Interviewer: The target is an acyl carrier protein from Pontibacter.

Its sequence is: MADPRTTLYKEVINLVSRLKAIAPHKLSGPKGLWENGMDIVDVVDIILAVEKKFDVVIPDEVPVYSIDDLVNYLQLRRAS

The starting minibinder is: MSPGEREELEEEAAPSWREFLAVRKRIKRSLREAVAAGASEEEIARIKQDFREGGRDLDRRMAYEFIRLNPQ

Modelled complex:
Amino acid sequence: MADPRTTLYKEVINLVSRLKAIAPHKLSGPKGLWENGMDIVDVVDIILAVEKKFDVVIPDEVPVYSIDDLVNYLQLRRAS
Amino acid sequence: MSPGEREELEEEAAPSWREFLAVRKRIKRSLREAVAAGASEEEIARIKQDFREGGRDLDRRMAYEFIRLNPQ
């Protein structure tokens, strides 16, 4: 069985991949979103899509640099 | 180590990151308001393009700072 974080990580990668037409393998490495060619508008698009898919609100003060940042926040919301 | 105990690290994350968060907040609000007002996909795309153009220097700085601080 895949662990919950790995499952969540893959879900977020697939969401971003479909949303921005980026191959999943480019997103699964150590690179941040800007390193993958995204801009601030792309980051907002991703945040809004994640909020919608996972029914959460990502606060304006939470930095989102990478896929890992998103997954970390989603895991925090689960634990509460 | 909890996220709260590392809050001072986030304050040391450079003024440029704080500036990006403020711009991000503005964009997020504008897009949500446009959707709520029934804006078409074309209107949404125009709003996004305007923000991309207005944010070009900030995005360049963000990408440049990361590469400089985290060489691969």

What is the site like?

Designer: It combines hydrophobic target residues, including Trp34, Ile40, Val44, Leu48 and Tyr65, with acidic ones such as Asp45, Glu51 and Asp60. Two binder helices lie against it. All structures and changes in binding here are computed predictions, unconfirmed by measurement.

Interviewer: What does R24F/K25R do to the binder?

Designer: Arg24 starts against target Ile40 and Ile47, hydrogen-bonding to the backbone of Pro59, Asp60 and Val62; binder Lys25 touches that same Asp60. The pair is expected to hurt. Phe24 meets target Val44 and Ile47, and Arg25 forms a salt bridge with target Asp60, but these probably cannot replace the backbone bonds.

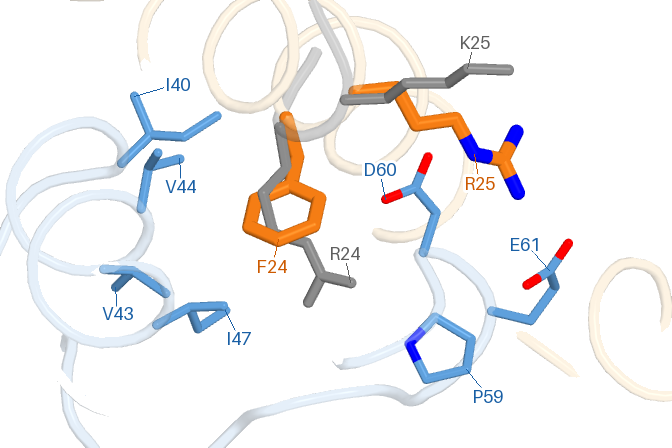
R24F/K25R near target Ile47, Pro59 and Asp60, with old side chains gray, new ones orange and target residues blue. In every panel, a dashed line is a polar contact in that particular model; the description keeps to bonds found in a majority of the models.

Interviewer: And V23F/K48F, again from the start?

Designer: Val23 grazes target Ile40, while Lys48 touches target Val41 and pairs with Asp45. This variant is predicted to bind more weakly. The phenylalanines rest on target Ile40 and Val41, but the salt bridge disappears, as do some contacts of binder Lys28. Losing the charge may matter, though neither mutation is isolated.

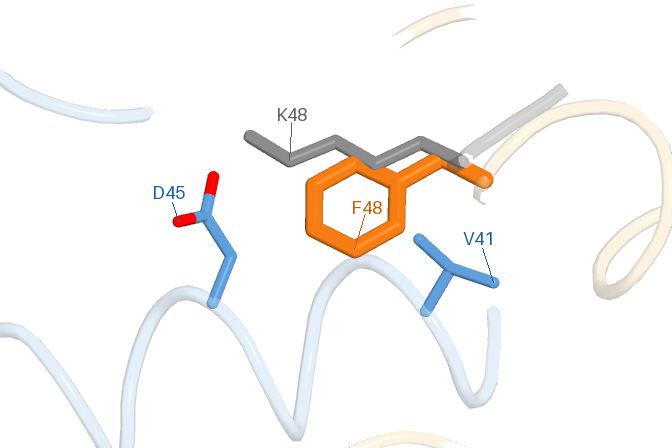
K48F beside target Val41 and Asp45.

Interviewer: What about K25H?

Designer: Lys25 lies against target Asp60. Predicted affinity hardly moves, so the start remains the current lead. His25 adds a hydrogen bond to that aspartate, apparently worth little.

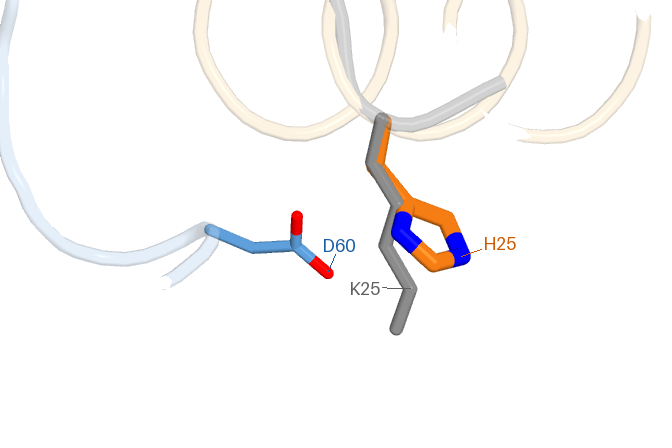
K25H beside target Asp60.

Interviewer: How does E7R/F66Y fare?

Designer: Glu7 has no lasting target contact, and Phe66 touches target Glu35 and Tyr65. Together the mutations are expected to enhance affinity, and both carry forward. Arg7 also stays clear, while Tyr66 meets target Gly32 and Tyr65 and hydrogen-bonds to the Pro30 backbone. The hydroxyl may contribute, as may added positive charge facing an acidic target.

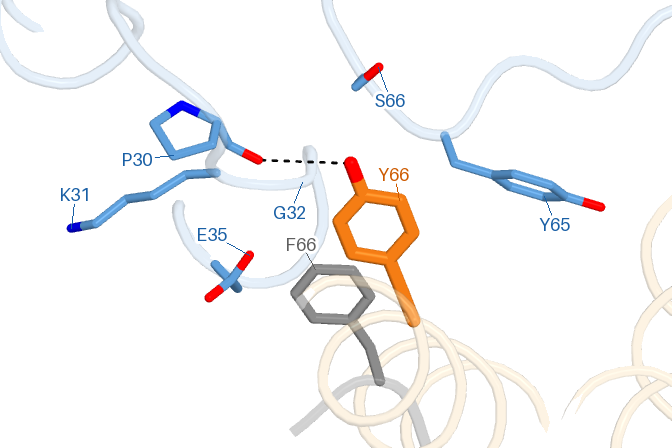
F66Y among target Pro30, Gly32, Glu35 and Tyr65.

Interviewer: What happens with I27P?

Designer: Ile27 covers target Ile40 and Val44. The mutation is expected to hurt badly. Pro27 keeps only the Val44 contact, and binder Phe20 also loses target Ile40. Proline lacks the amide hydrogen a helix needs, so it probably distorts the first helix.

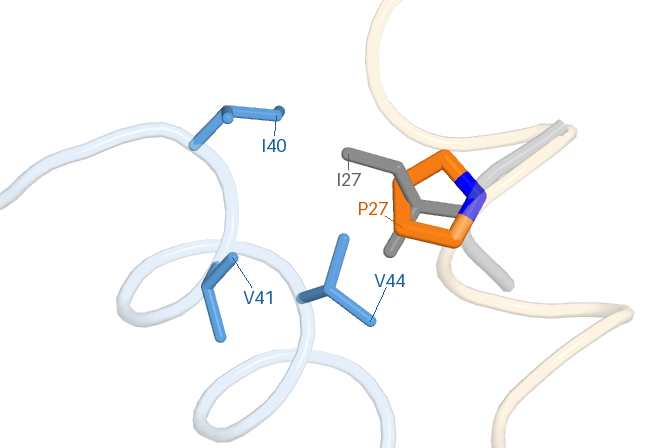
I27P near target Ile40, Val41 and Val44.

Interviewer: And R24S?

Designer: Arg24 touches target Ile47 and bonds to the loop backbone around Asp60. Serine is expected to reduce affinity. It only brushes target Val44, and binder Lys28 loses its salt bridge. Serine is presumably too short to reach the loop.

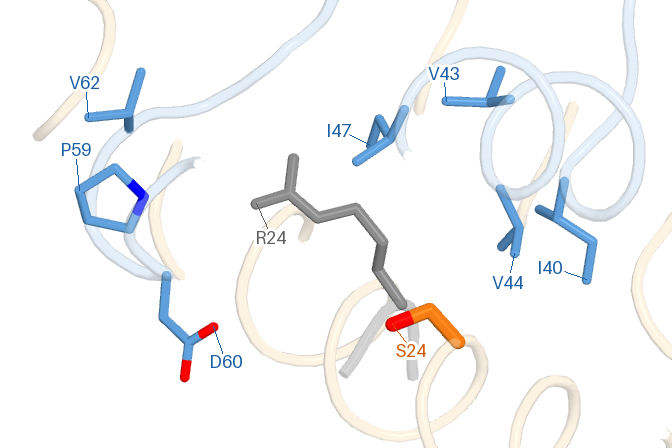
R24S near target Val44, Ile47, Pro59, Asp60 and Val62.

Interviewer: What does the round with F20V/R24Y show?

Designer: Phe20 nestles against target Trp34, Ile40 and Tyr65, while Arg24 holds that loop. The variant is predicted to bind far more weakly. Val20 retains only target Trp34; Tyr24 touches target Val44, Ile47 and Asp60 without the backbone bonds. Binder Lys28 loses contacts too, so hydrophobic and polar losses probably add up.

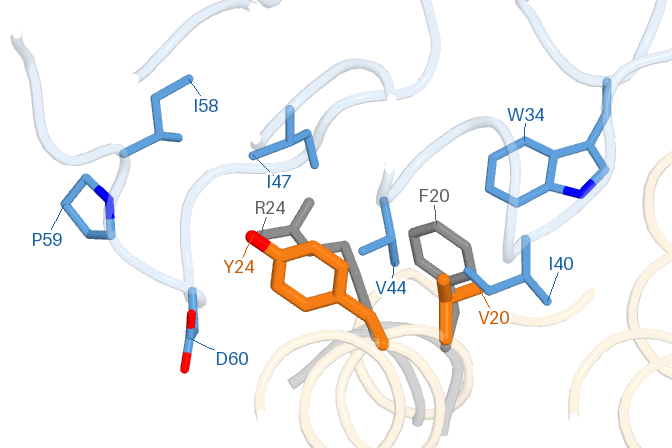
F20V/R24Y among target Trp34, Ile40, Val44, Ile47 and Asp60.

Interviewer: How about R32L?

Designer: In the current lead, Arg32 forms a salt bridge with target Glu51. The swap is expected to help, and it is kept. Leu32 settles on target Leu48. Covering that hydrophobic side chain may be worth more than the bridge, especially as binder Lys28 already pairs with the same glutamate.

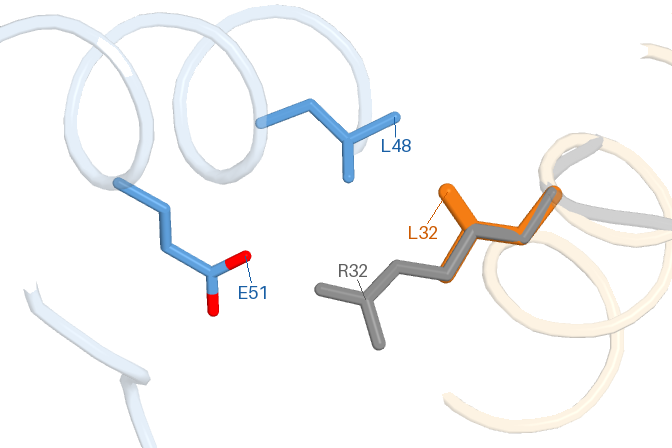
R32L beside target Leu48 and Glu51.

Interviewer: What comes of K28R/K48R?

Designer: Lys28 lies across target Val44 and Leu48 and pairs with Glu51; Lys48 meets target Val41 and Asp45. The variant is predicted to bind more weakly. Arg28 has no stable contact, while Arg48 keeps its partners but approaches the target's positive Lys20. Shape seems to matter as well as charge.

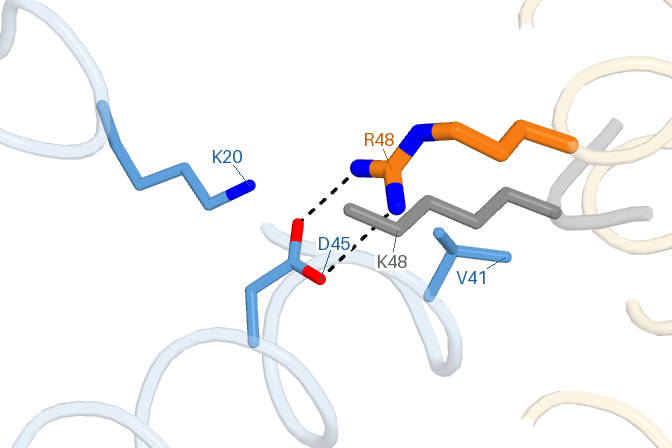
K48R near target Lys20, Val41 and Asp45.

Interviewer: And W17A/I67A?

Designer: Trp17 touches target Tyr65, and Ile67 touches target Glu35. The pair is expected to enhance affinity and joins the current lead. Ala17 just skims target Tyr65, Ala67 makes no lasting contact, and binder Tyr66 gains target Trp34. These contacts do not readily explain the improvement.

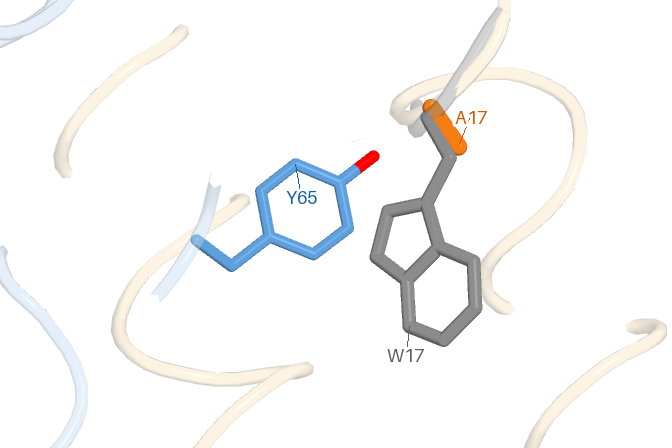
W17A beside target Tyr65.

Interviewer: What about K28F/K48F?

Designer: These lysines lie on the target's helix and pair with its Glu51 and Asp45. Replacing both is expected to reduce affinity sharply. The variant cannot be placed reliably, so its contacts are unknown. Phenylalanine can form neither salt bridge, a plausible cause.

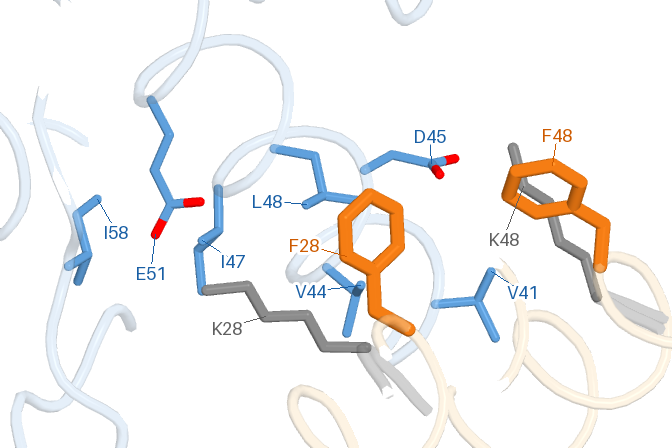
K28F/K48F laid onto the earlier design's pose, near target Val41, Asp45, Leu48 and Glu51.

Interviewer: How does V23A/D59N compare?

Designer: Val23 touches target Ile40. Asp59 hydrogen-bonds to target Trp34 and the Ile40 backbone, close to the like-charged Asp39. This pair is expected to hurt greatly. Ala23 scarcely reaches its partner, and Asn59 keeps the backbone bond but loses target Trp34. Those losses seem to outweigh any relief of repulsion, though their shares are unknown.

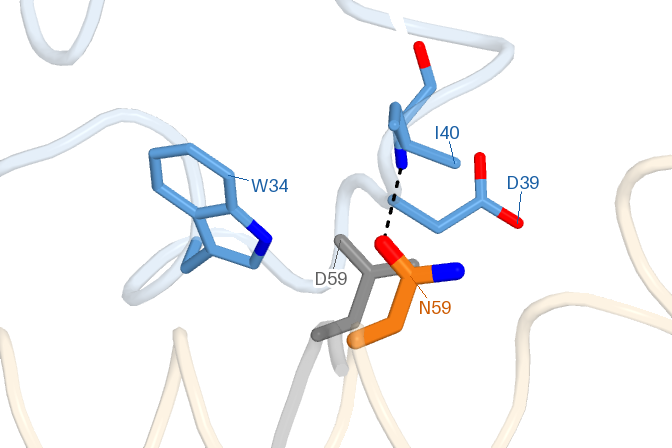
D59N among target Trp34, Asp39 and Ile40.

Interviewer: And K48L/Y66Q?

Designer: Lys48 meets target Val41 and Asp45, while Tyr66 rests on target Gly32, Trp34 and Tyr65. The variant is predicted to bind much more weakly. The new leucine keeps target Val41 without the salt bridge. Gln66 bonds to the target backbone at Trp34, Glu35 and Tyr65, which apparently cannot offset losing both charge and ring.

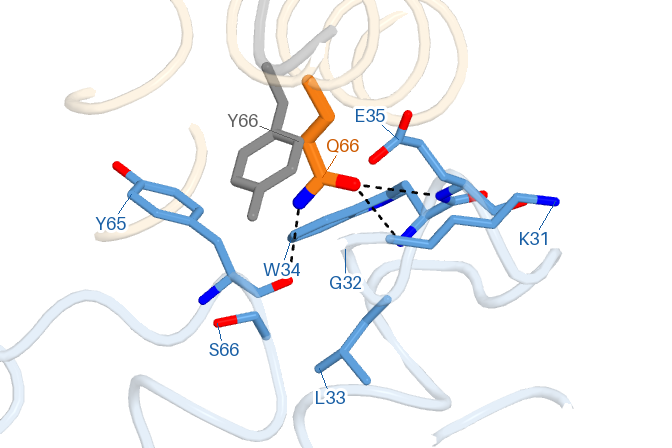
Y66Q among target Gly32, Trp34, Glu35 and Tyr65.

Interviewer: What does V23M do?

Designer: Val23 sits against target Ile40. The mutation is expected to be neutral and is not kept. Met23 makes the same contact, suggesting room for a longer side chain but no reward.

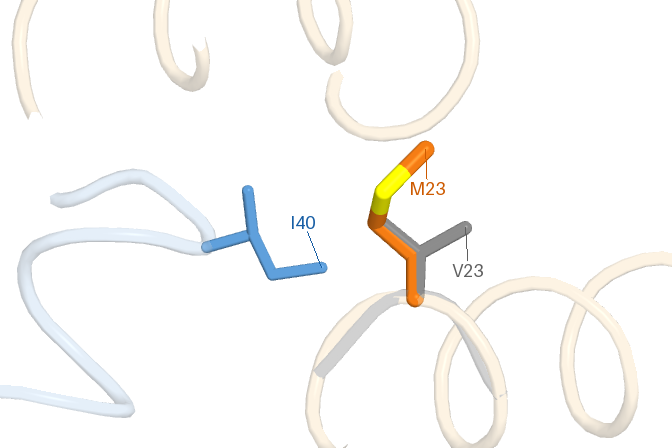
V23M beside target Ile40.

Interviewer: And I27V?

Designer: Ile27 spans target Ile40 and Val44. Predicted binding is about the same, so isoleucine stays. Val27 touches only target Val44, as proline did, which supports blaming proline's result on the backbone.

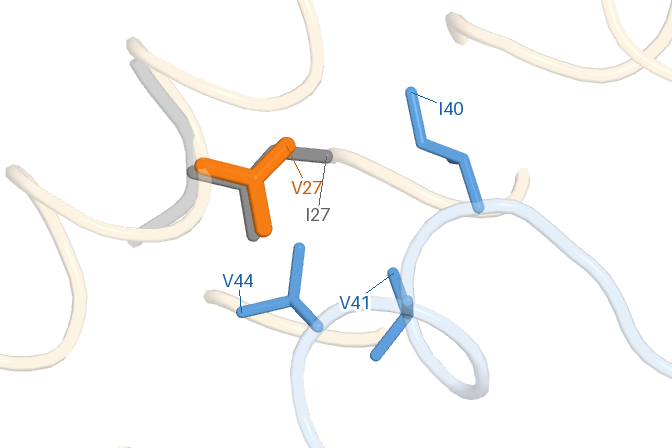
I27V near target Ile40, Val41 and Val44.

Interviewer: What about K25A?

Designer: Lys25 leans on target Asp60. Alanine is expected neither to help nor to hurt, and the current lead stands. Ala25 still touches the aspartate, so the charge here appears dispensable.

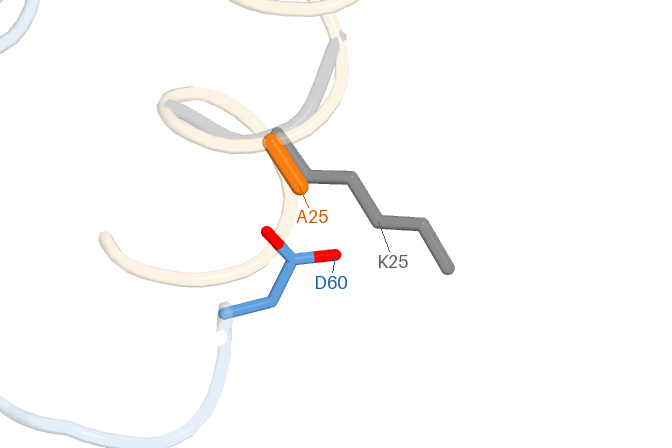
K25A beside target Asp60.

Interviewer: Which design comes out best overall?

Designer: The one carrying E7R/W17A/R32L/F66Y/I67A. It is predicted to bind far more tightly than the start, with a confidently modelled interface.

Its sequence is: MSPGERRELEEEAAPSAREFLAVRKRIKRSLLEAVAAGASEEEIARIKQDFREGGRDLDRRMAYEYARLNPQ

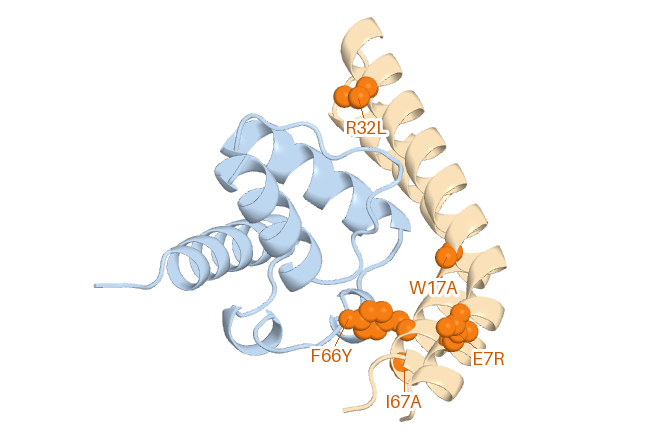
The whole final complex, with the target pale blue, the binder pale orange and side chains differing from the start as orange spheres.

Interviewer: So what does this target want from a binder?

Designer: The predictions favor hydrophobic packing secured by well-placed polar groups. On the binder's first helix, that means Arg24 bonding to the target's loop backbone, Lys28 reaching target Glu51, and nonpolar side chains at 20, 23, 27 and 32, with Leu32 covering target Leu48. On the second, it means Lys48 pairing with target Asp45, Asp59 bonding to target Trp34, and Tyr66 against the target's aromatic patch. Binder Met62 shares that patch and Arg52 pairs with target Asp39 and Asp42, though neither is varied.

Position 25 is tolerant, and alanines suffice at 17 and 67. The predictions disfavor proline at 27 and replacing Arg24. From paired mutations only, they also argue against exchanging Lys28 or Lys48, shrinking Phe20 or Val23, neutralizing Asp59, or giving up the ring at 66.